The target is 6-carboxy-5,6,7,8-tetrahydropterin synthase from Planctomycetota.

Target sequence: MFTITVQSTFSAAHALSIAGQKETLHGHDFVTTVEIQGDRLDQDGLVCDFHTAKAALEAILDEFNNSNLNEIGPFNQPAGGINPTAENIAKYIYSEMHSRLDAALEPHAKVTAVSVTESPGCATTYRP

Starting nanobody, numbered sequentially along the chain: QVQLVESGGGLVQPGGSLRLSCVASGFSSLTEAPVFMGWFRQAPGKEREGLSRIGETRFGRTSYSDSVKGRFTISRDNAKNTVYLQMNSLKPEDTAVYYCARAVRSLRTGEKKFYWGQGTQVTVSS

Computed backbone of the complex, before any changes:
């Protein structure tokens, strides 16, 4: 089994609601890492081309970059809201990466994890 | 062939409304990752102005320039590969050619690319 990773960063602000109390809006450089795994290599000896995986990731992060995460989906709060935690960010990015790469990777490879580092030493990994 | 085709332009009285449509075709999810679609306009003798955009993730971030905020609304129908611009409370200053644009990243190189439609004329005059 082979694992490849691609990484990119976006800068955004968020304000979390914790125990009924909303934080002051503050910013981070969020480091995002995507893992793709496969048992077989393709015709070029790859699980997935690094450029392909990274371009897909960066297309997603372009929407988040230089934004207030509380003001964009899925985090904007119409009906009960999703707190823009590193956990929910990682899960959302996983869902988008899966949707974008699924046809190119199946059946021999898949997106297996997304990690979001909010600050040095503080990271969350989502594994479906 | 990649195409963006605008429609819905025309002549309208001040205070009126129009709905522009932009149909995207010929894009491949295997070669390009979509970033956003948006609307721009250019009046004679002026620079092309960004009006609104909608992100291409599932929940799509919308944004508006100050000149149209509150009057124009961008929306998307993914089933039809179509983006709309609902334009209300139109003014003579809104007279321009309106262009649809799509930003993508090449999955091969990572480079961001813009595609443009041919434009549709909107004229606001009594």
């Amino acid at each position: 089994m082979f694992t490849i990773t691609v990484q990119s960063t976006f800068s955004a602000a968020h304000a979390l609601s914790i125990a009924g109390q909303k934080e002051t809006l503050h910013g981070h450089d969020f480091v995002t890492t995507v893992e793709i795994q496969g048992d077989r290599l393709d015709q070029d000896g790859l699980v997935c081309d690094f450029h392909t995986a990274k371009a897909a990731l960066e297309a997603i992060l372009d929407e988040f970059n230089n934004s207030n995460l509380n003001e964009i989906g899925p985090f904007n709060q119409p009906a009960g809201g999703i707190n823009p935690t590193a956990e929910n960010i990682a899960k959302y990015i996983y869902s988008e990466m899966h949707s974008r790469l699924d046809a190119a990777l199946e059946p021999h490879a898949k997106v297996t994890a997304v990690s979001v580092t909010e600050s040095p030493g503080c990271a969350t990994t989502y594994r479906p | 062939q990649v195409q963006l085709v605008e429609s819905g332009g025309g002549l309208v009285q001040p205070g009126g409304s129009l709905r522009l449509s932009c149909v995207a075709s010929g894009f491949s999810s295997l070669t390009e990752a979509p970033v956003f679609m948006g609307w721009f306009r250019q009046a004679p003798g002026k620079e092309r102005e960004g009006l609104s955009r909608i992100g291409e993730t599932r929940f799509g971030r919308t944004s508006y320039s100050d000149s149209v905020k509150g009057r124009f609304t961008i929306s998307r129908d993914n089933a039809k590969n179509t983006v709309y611009l609902q334009m209300n409370s139109l003014k003579p200053e809104d007279t321009a050619v309106y262009y649809c644009a799509r930003a993508v990243r090449s999955l091969r190189t990572g480079e961001k690319k813009f595609y443009w439609g041919q434009g549709t004329q909107v004229t606001v005059s009594s």

All structures here, and all gains, losses and ties in binding, are computed rather than measured.

## Mutant 1: V35I

Predicted affinity for the V35I variant stays about the same. Val35, in the binder's CDR1 loop, rests against target Ala59 and Asp62. Isoleucine adds a carbon but touches the same helical residues, so valine stays.

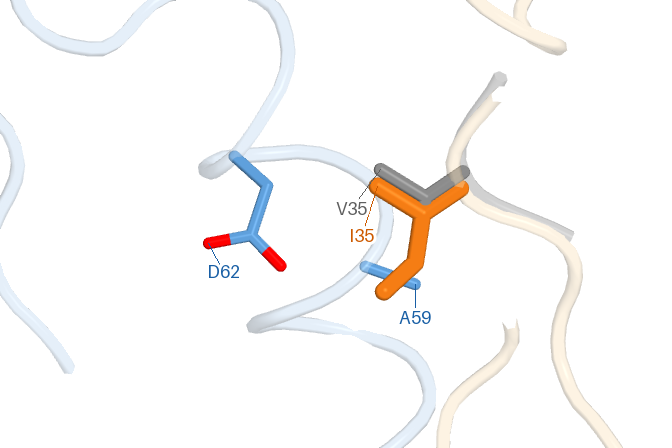
V35I beside target Ala59 and Asp62, with the old side chain gray, the new one orange and target residues blue. Throughout, dashed lines are the polar contacts of just the one model drawn; a bond that most other predictions lack is treated as absent in the text.

## Mutant 2: T57Y

There is reason to expect that T57Y makes binding much weaker. Thr57, in CDR2, nestles among target Ile60, Glu63, Tyr92 and Glu96, hydrogen bonding to Glu63 and Tyr92. The mutant cannot be placed reliably on the target, perhaps because an aromatic ring is too bulky here. The change is dropped.

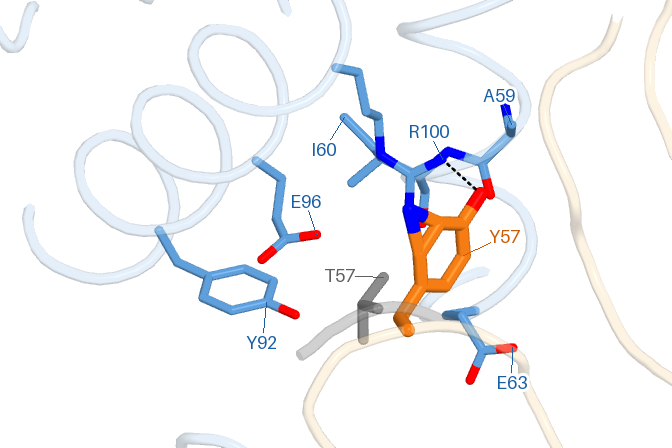
T57Y among target residues including Ile60, Glu63, Tyr92 and Glu96.

## Mutant 3: T57I

The binder bearing T57I is predicted to underperform the running best, and its binding position is uncertain. Isoleucine shares threonine's branched shape but is larger and has no hydroxyl. Either crowding or loss of the hydrogen bonds to target Glu63 and Tyr92 could account for the decline. Threonine stays.

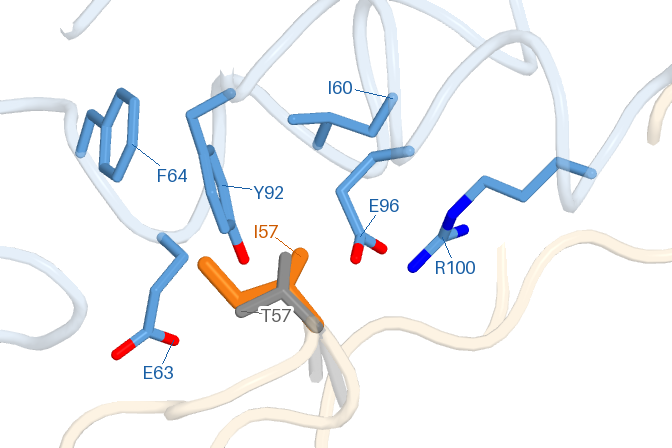
T57I with nearby target residues, including Glu63, Phe64 and Tyr92.

## Mutant 4: G55H

By the model's reckoning, the G55H variant is a stronger binder than the running best. Gly55, in CDR2, only grazes target Glu63. Histidine lies against that residue and hydrogen bonds to target Asp62, suggesting that this acidic patch welcomes a donor long enough to reach it.

Other contacts shift too. The backbone of binder Glu56 gains a hydrogen bond to target Arg100, and binder Lys112 forms a salt bridge with target Asp62. Binder Thr57 loses its packing against target Ile60 and Tyr92, along with its backbone bond to Glu63. G55H is carried forward.

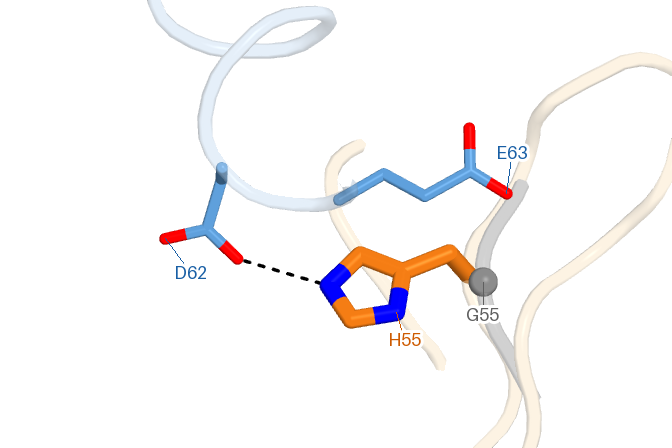
G55H beside target Asp62 and Glu63.

## Mutant 5: H55T

Predicted affinity for the H55T variant falls sharply, and no dependable bound structure emerges. Threonine can also donate a hydrogen bond, but it may be too short to reproduce histidine's contacts with target Asp62 and Glu63. Its branching could also crowd the loop. The binder keeps His55.

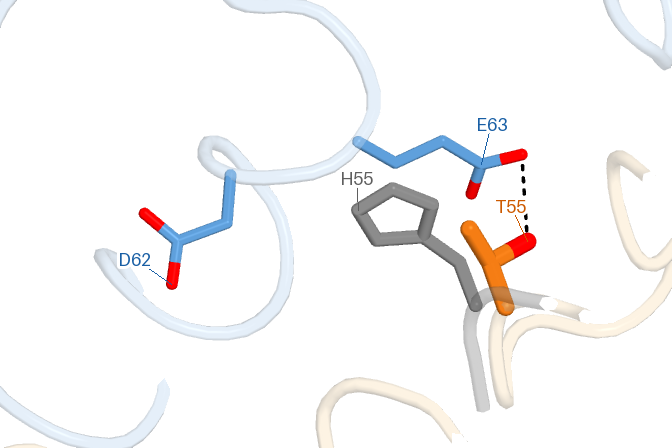
H55T beside target Asp62 and Glu63.

## Mutant 6: T57Y and G110V

Together, T57Y and G110V are expected to weaken binding greatly. In the running best, binder Thr57 hydrogen bonds to target Glu63 and Tyr92, while Gly110 in CDR3 just brushes target Ala55. The new contacts are uncertain. Tyrosine at binder position 57 already fares badly alone, so we learn little about the valine. Neither change is kept.

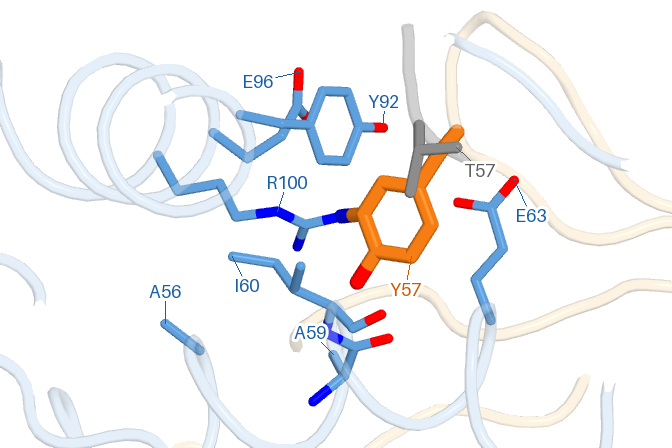
T57Y, one change of the pair, near target Ile60, Glu63, Tyr92 and Glu96.

## Mutant 7: V35I

The binder bearing V35I, now alongside His55, is predicted to perform much like the running best. Either side chain sits against target Ala59 and Asp62, and the extra carbon finds no new partner. Valine is retained.

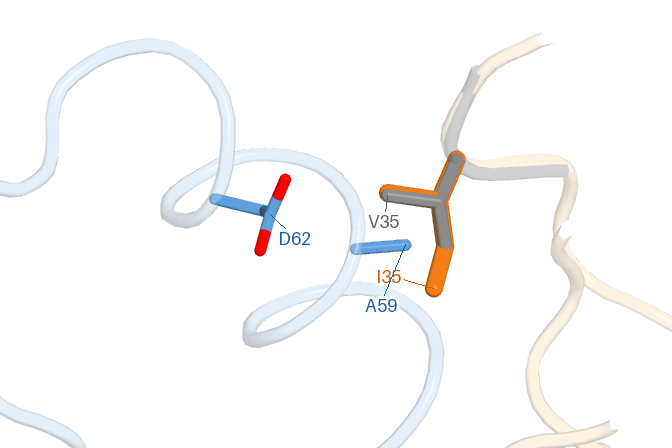
V35I next to target Ala59 and Asp62.

## Mutant 8: K113E

By the model's reckoning, the K113E variant binds about as well as the running best. Neither lysine nor glutamate at this CDR3 position makes lasting contact with the target, which probably explains why even a charge reversal matters so little. The binder keeps Lys113.

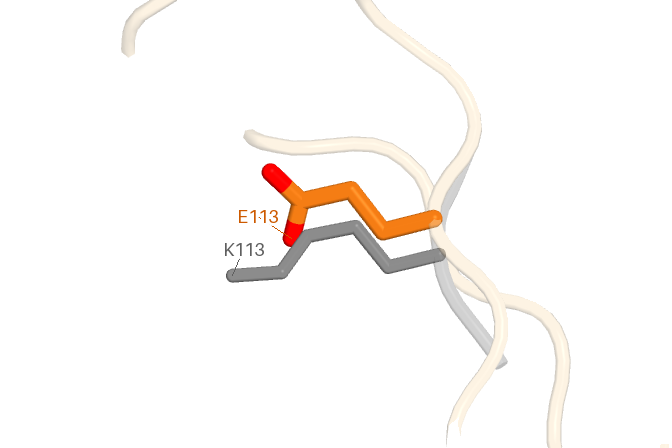
K113E, with no target residue close enough to be drawn.

## Mutant 9: F59W and G60I

Predicted affinity drops steeply with F59W and G60I. In CDR2, Phe59 lies against target Gly73, Pro74 and Gln77 in a loop and Tyr92 in a helix, while binder Gly60 lightly touches target Glu63. The mutant has no trustworthy placement. Tryptophan may overfill the ring's site, or isoleucine may strain a loop that needs glycine's flexibility, but we cannot separate the effects. Both changes are discarded.

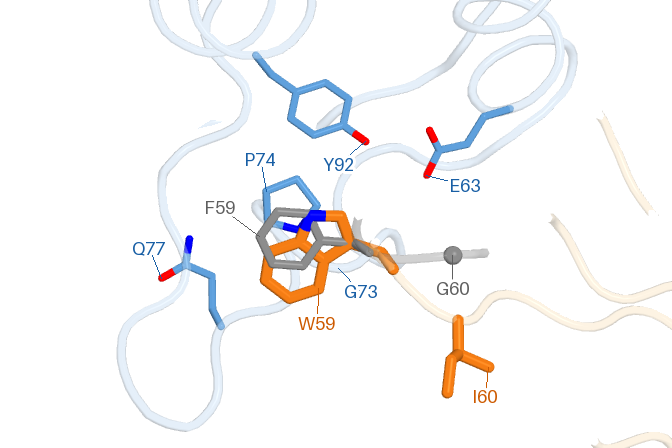
F59W and G60I with target Glu63, Gly73, Pro74, Gln77 and Tyr92.

## Mutant 10: T57K

There is reason to expect that T57K makes binding far weaker. Lysine might seem a good match for target Glu63 and Glu96, yet no convincing complex results. Like tyrosine and isoleucine, it is larger than threonine and cannot put a hydroxyl in the same place. A compact hydrogen bonding side chain seems to matter more than complementary charge, and binder Thr57 stays.

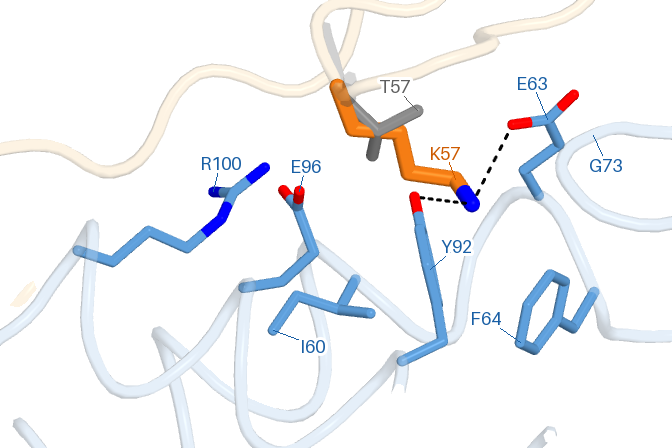
T57K among target residues including Glu63, Tyr92, Glu96 and Arg100.

## Mutant 11: R58D and L107Y

The binder bearing R58D and L107Y is predicted to fall far short of the running best. Arg58, in CDR2, holds target Glu96 through a salt bridge and a backbone hydrogen bond. Leu107, in CDR3, leans on target Thr52 and bonds to it through the backbone.

The mutant's contacts are unresolved. Aspartate could repel target Glu96, and tyrosine could be too large beside target Thr52, but neither effect is isolated. Both changes are dropped.

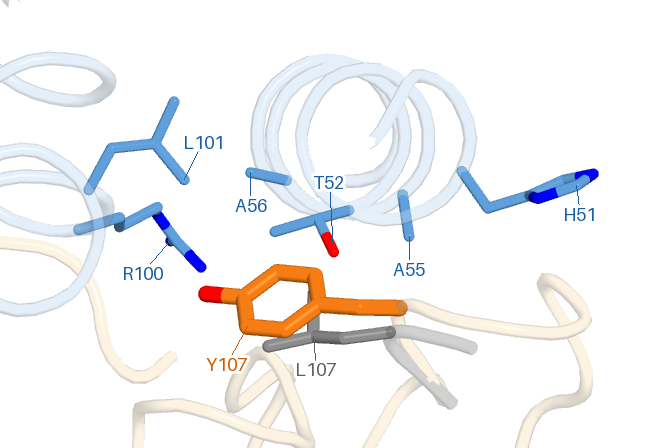
L107Y near target residues including His51, Thr52, Ala55 and Ala56.

## Mutant 12: K112N

By the model's reckoning, the K112N variant binds more strongly than the running best. Lys112, in CDR3, forms a salt bridge with target Asp62, whereas asparagine has no persistent target partner. Elsewhere, binder Ala33 comes to rest on target Ala55, and binder Leu107 loses its backbone hydrogen bonds to target Thr52. These contacts do not readily explain the gain. K112N joins G55H in the running best.

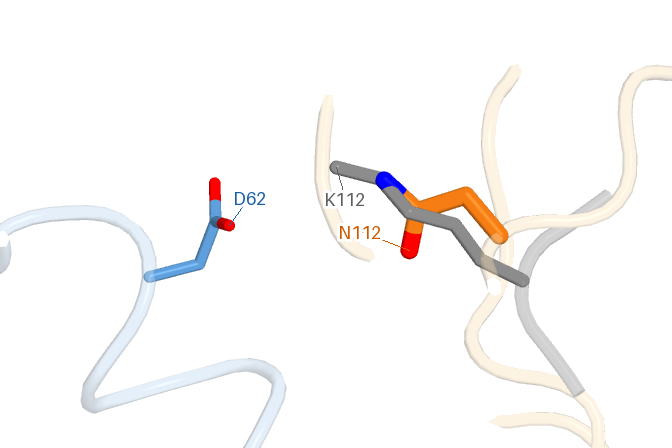
K112N near target Asp62.

## Mutant 13: V35I

Predicted affinity for the V35I variant goes down in this background. The residue still meets target Ala59 and Asp62, but binder Ala33 loses touch with target Ala55, while binder Arg58 gains contact with target Tyr92. The earlier backgrounds lack that Ala33 contact, which may be why they tolerate the same change. Valine stays.

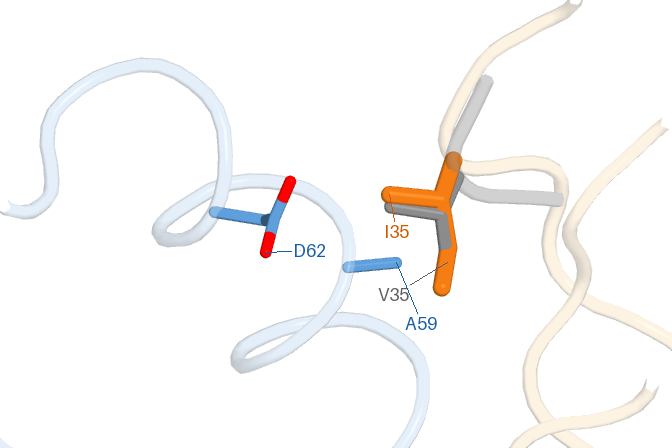
V35I alongside target Ala59 and Asp62.

## Mutant 14: F59Y and L107I

There is reason to expect that F59Y and L107I together make binding stronger. In the running best, binder Phe59 contacts target Gly73, Pro74 and Tyr92; tyrosine keeps these and also reaches Gln77. Binder Leu107 now rests on target His51, and isoleucine extends the contact to Thr52.

Each change largely preserves the side chain's size and character and may refine its fit, though neither can be credited alone. Both are carried forward.

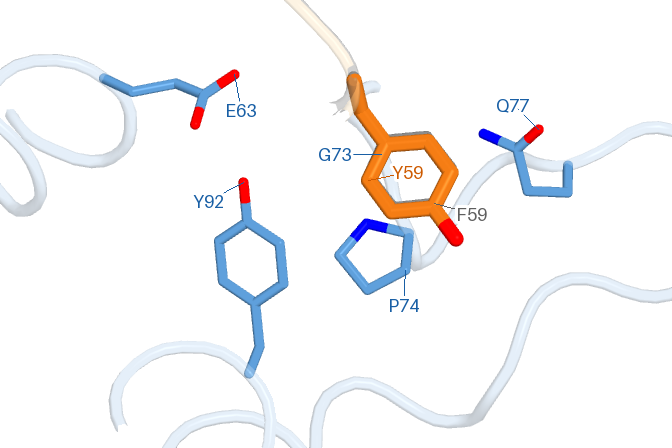
F59Y with target Glu63, Gly73, Pro74, Gln77 and Tyr92.

## Mutant 15: N112K

The binder bearing N112K is predicted to perform about like the running best. Asparagine has no stable target contact, and restoring lysine brings back the salt bridge to target Asp62. Taken with mutant 12, this suggests that the bridge offers little net benefit, possibly because pairing the charges costs them favorable interactions with water. The binder keeps Asn112.

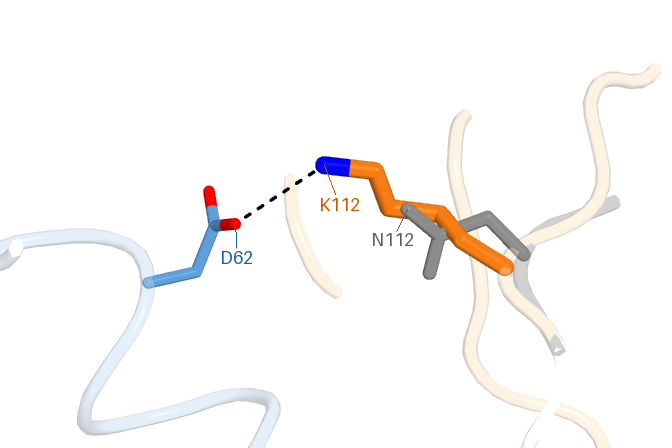
N112K near target Asp62.

## Mutant 16: G60D

By the model's reckoning, the G60D variant is a much weaker binder than the running best. The backbone of binder Gly60 now hydrogen bonds to target Glu63, while the mutant's binding position is uncertain. Any side chain may crowd or strain this spot, which would also fit the mutant containing G60I. Aspartate additionally brings negative charge near the target's glutamate. Glycine stays.

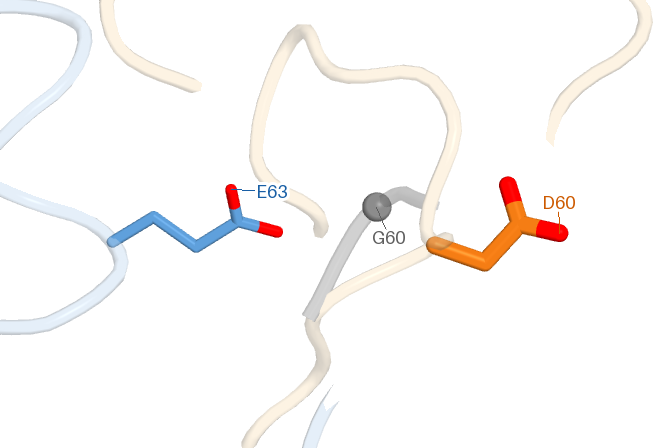
G60D laid onto the earlier design's pose, beside target Glu63.

## The resulting design

The overall best is mutant 14, carrying G55H, F59Y, L107I and K112N. It is predicted to bind far better than the starting nanobody, and its interface is modelled with confidence.

Final sequence: QVQLVESGGGLVQPGGSLRLSCVASGFSSLTEAPVFMGWFRQAPGKEREGLSRIHETRYGRTSYSDSVKGRFTISRDNAKNTVYLQMNSLKPEDTAVYYCARAVRSIRTGENKFYWGQGTQVTVSS

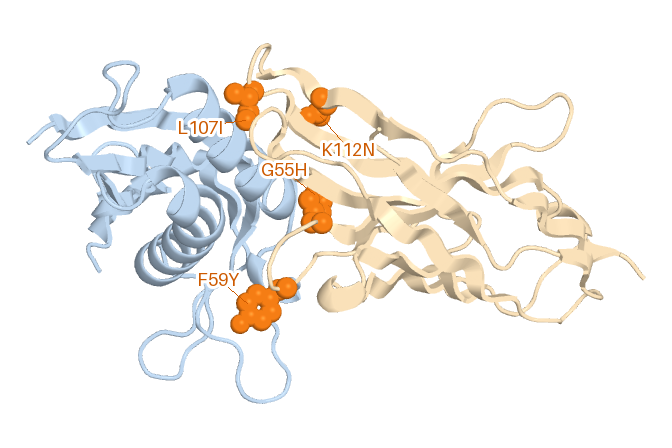
The whole final complex, with the target pale blue, the binder pale orange and side chains that differ from the start as orange spheres.

## What this target wants

The predictions favor a CDR2 fitted closely to the target's acidic Asp62 and Glu63. On the binder, that means a hydrogen bonding histidine at 55, a compact threonine at 57 and glycine at 60. An aromatic ring at 59 covers target Gly73, Pro74, Gln77 and Tyr92, and a branched aliphatic residue at 107 meets target His51 and Thr52. Tyrosine with isoleucine is the best pairing tried.

Around these, binder Ala33 and Val35 supply small nonpolar contacts. The backbones of binder Pro34 and Glu56 bond to target Arg100, and that of binder Arg58 to target Glu96. Binder Arg61 engages target Glu63 and Ile72, and binder Arg105 pairs with target Glu58, although no mutant tests these two arginines.

The predictions argue against larger side chains at binder position 57, threonine at 55, aspartate at 60, and the pairs F59W with G60I and R58D with L107Y. Isoleucine at 35 is neutral at best. Positive charge alone appears insufficient on this acidic surface: lysine at 57 is strongly disfavored, and at 112 it forms a salt bridge without improving predicted binding.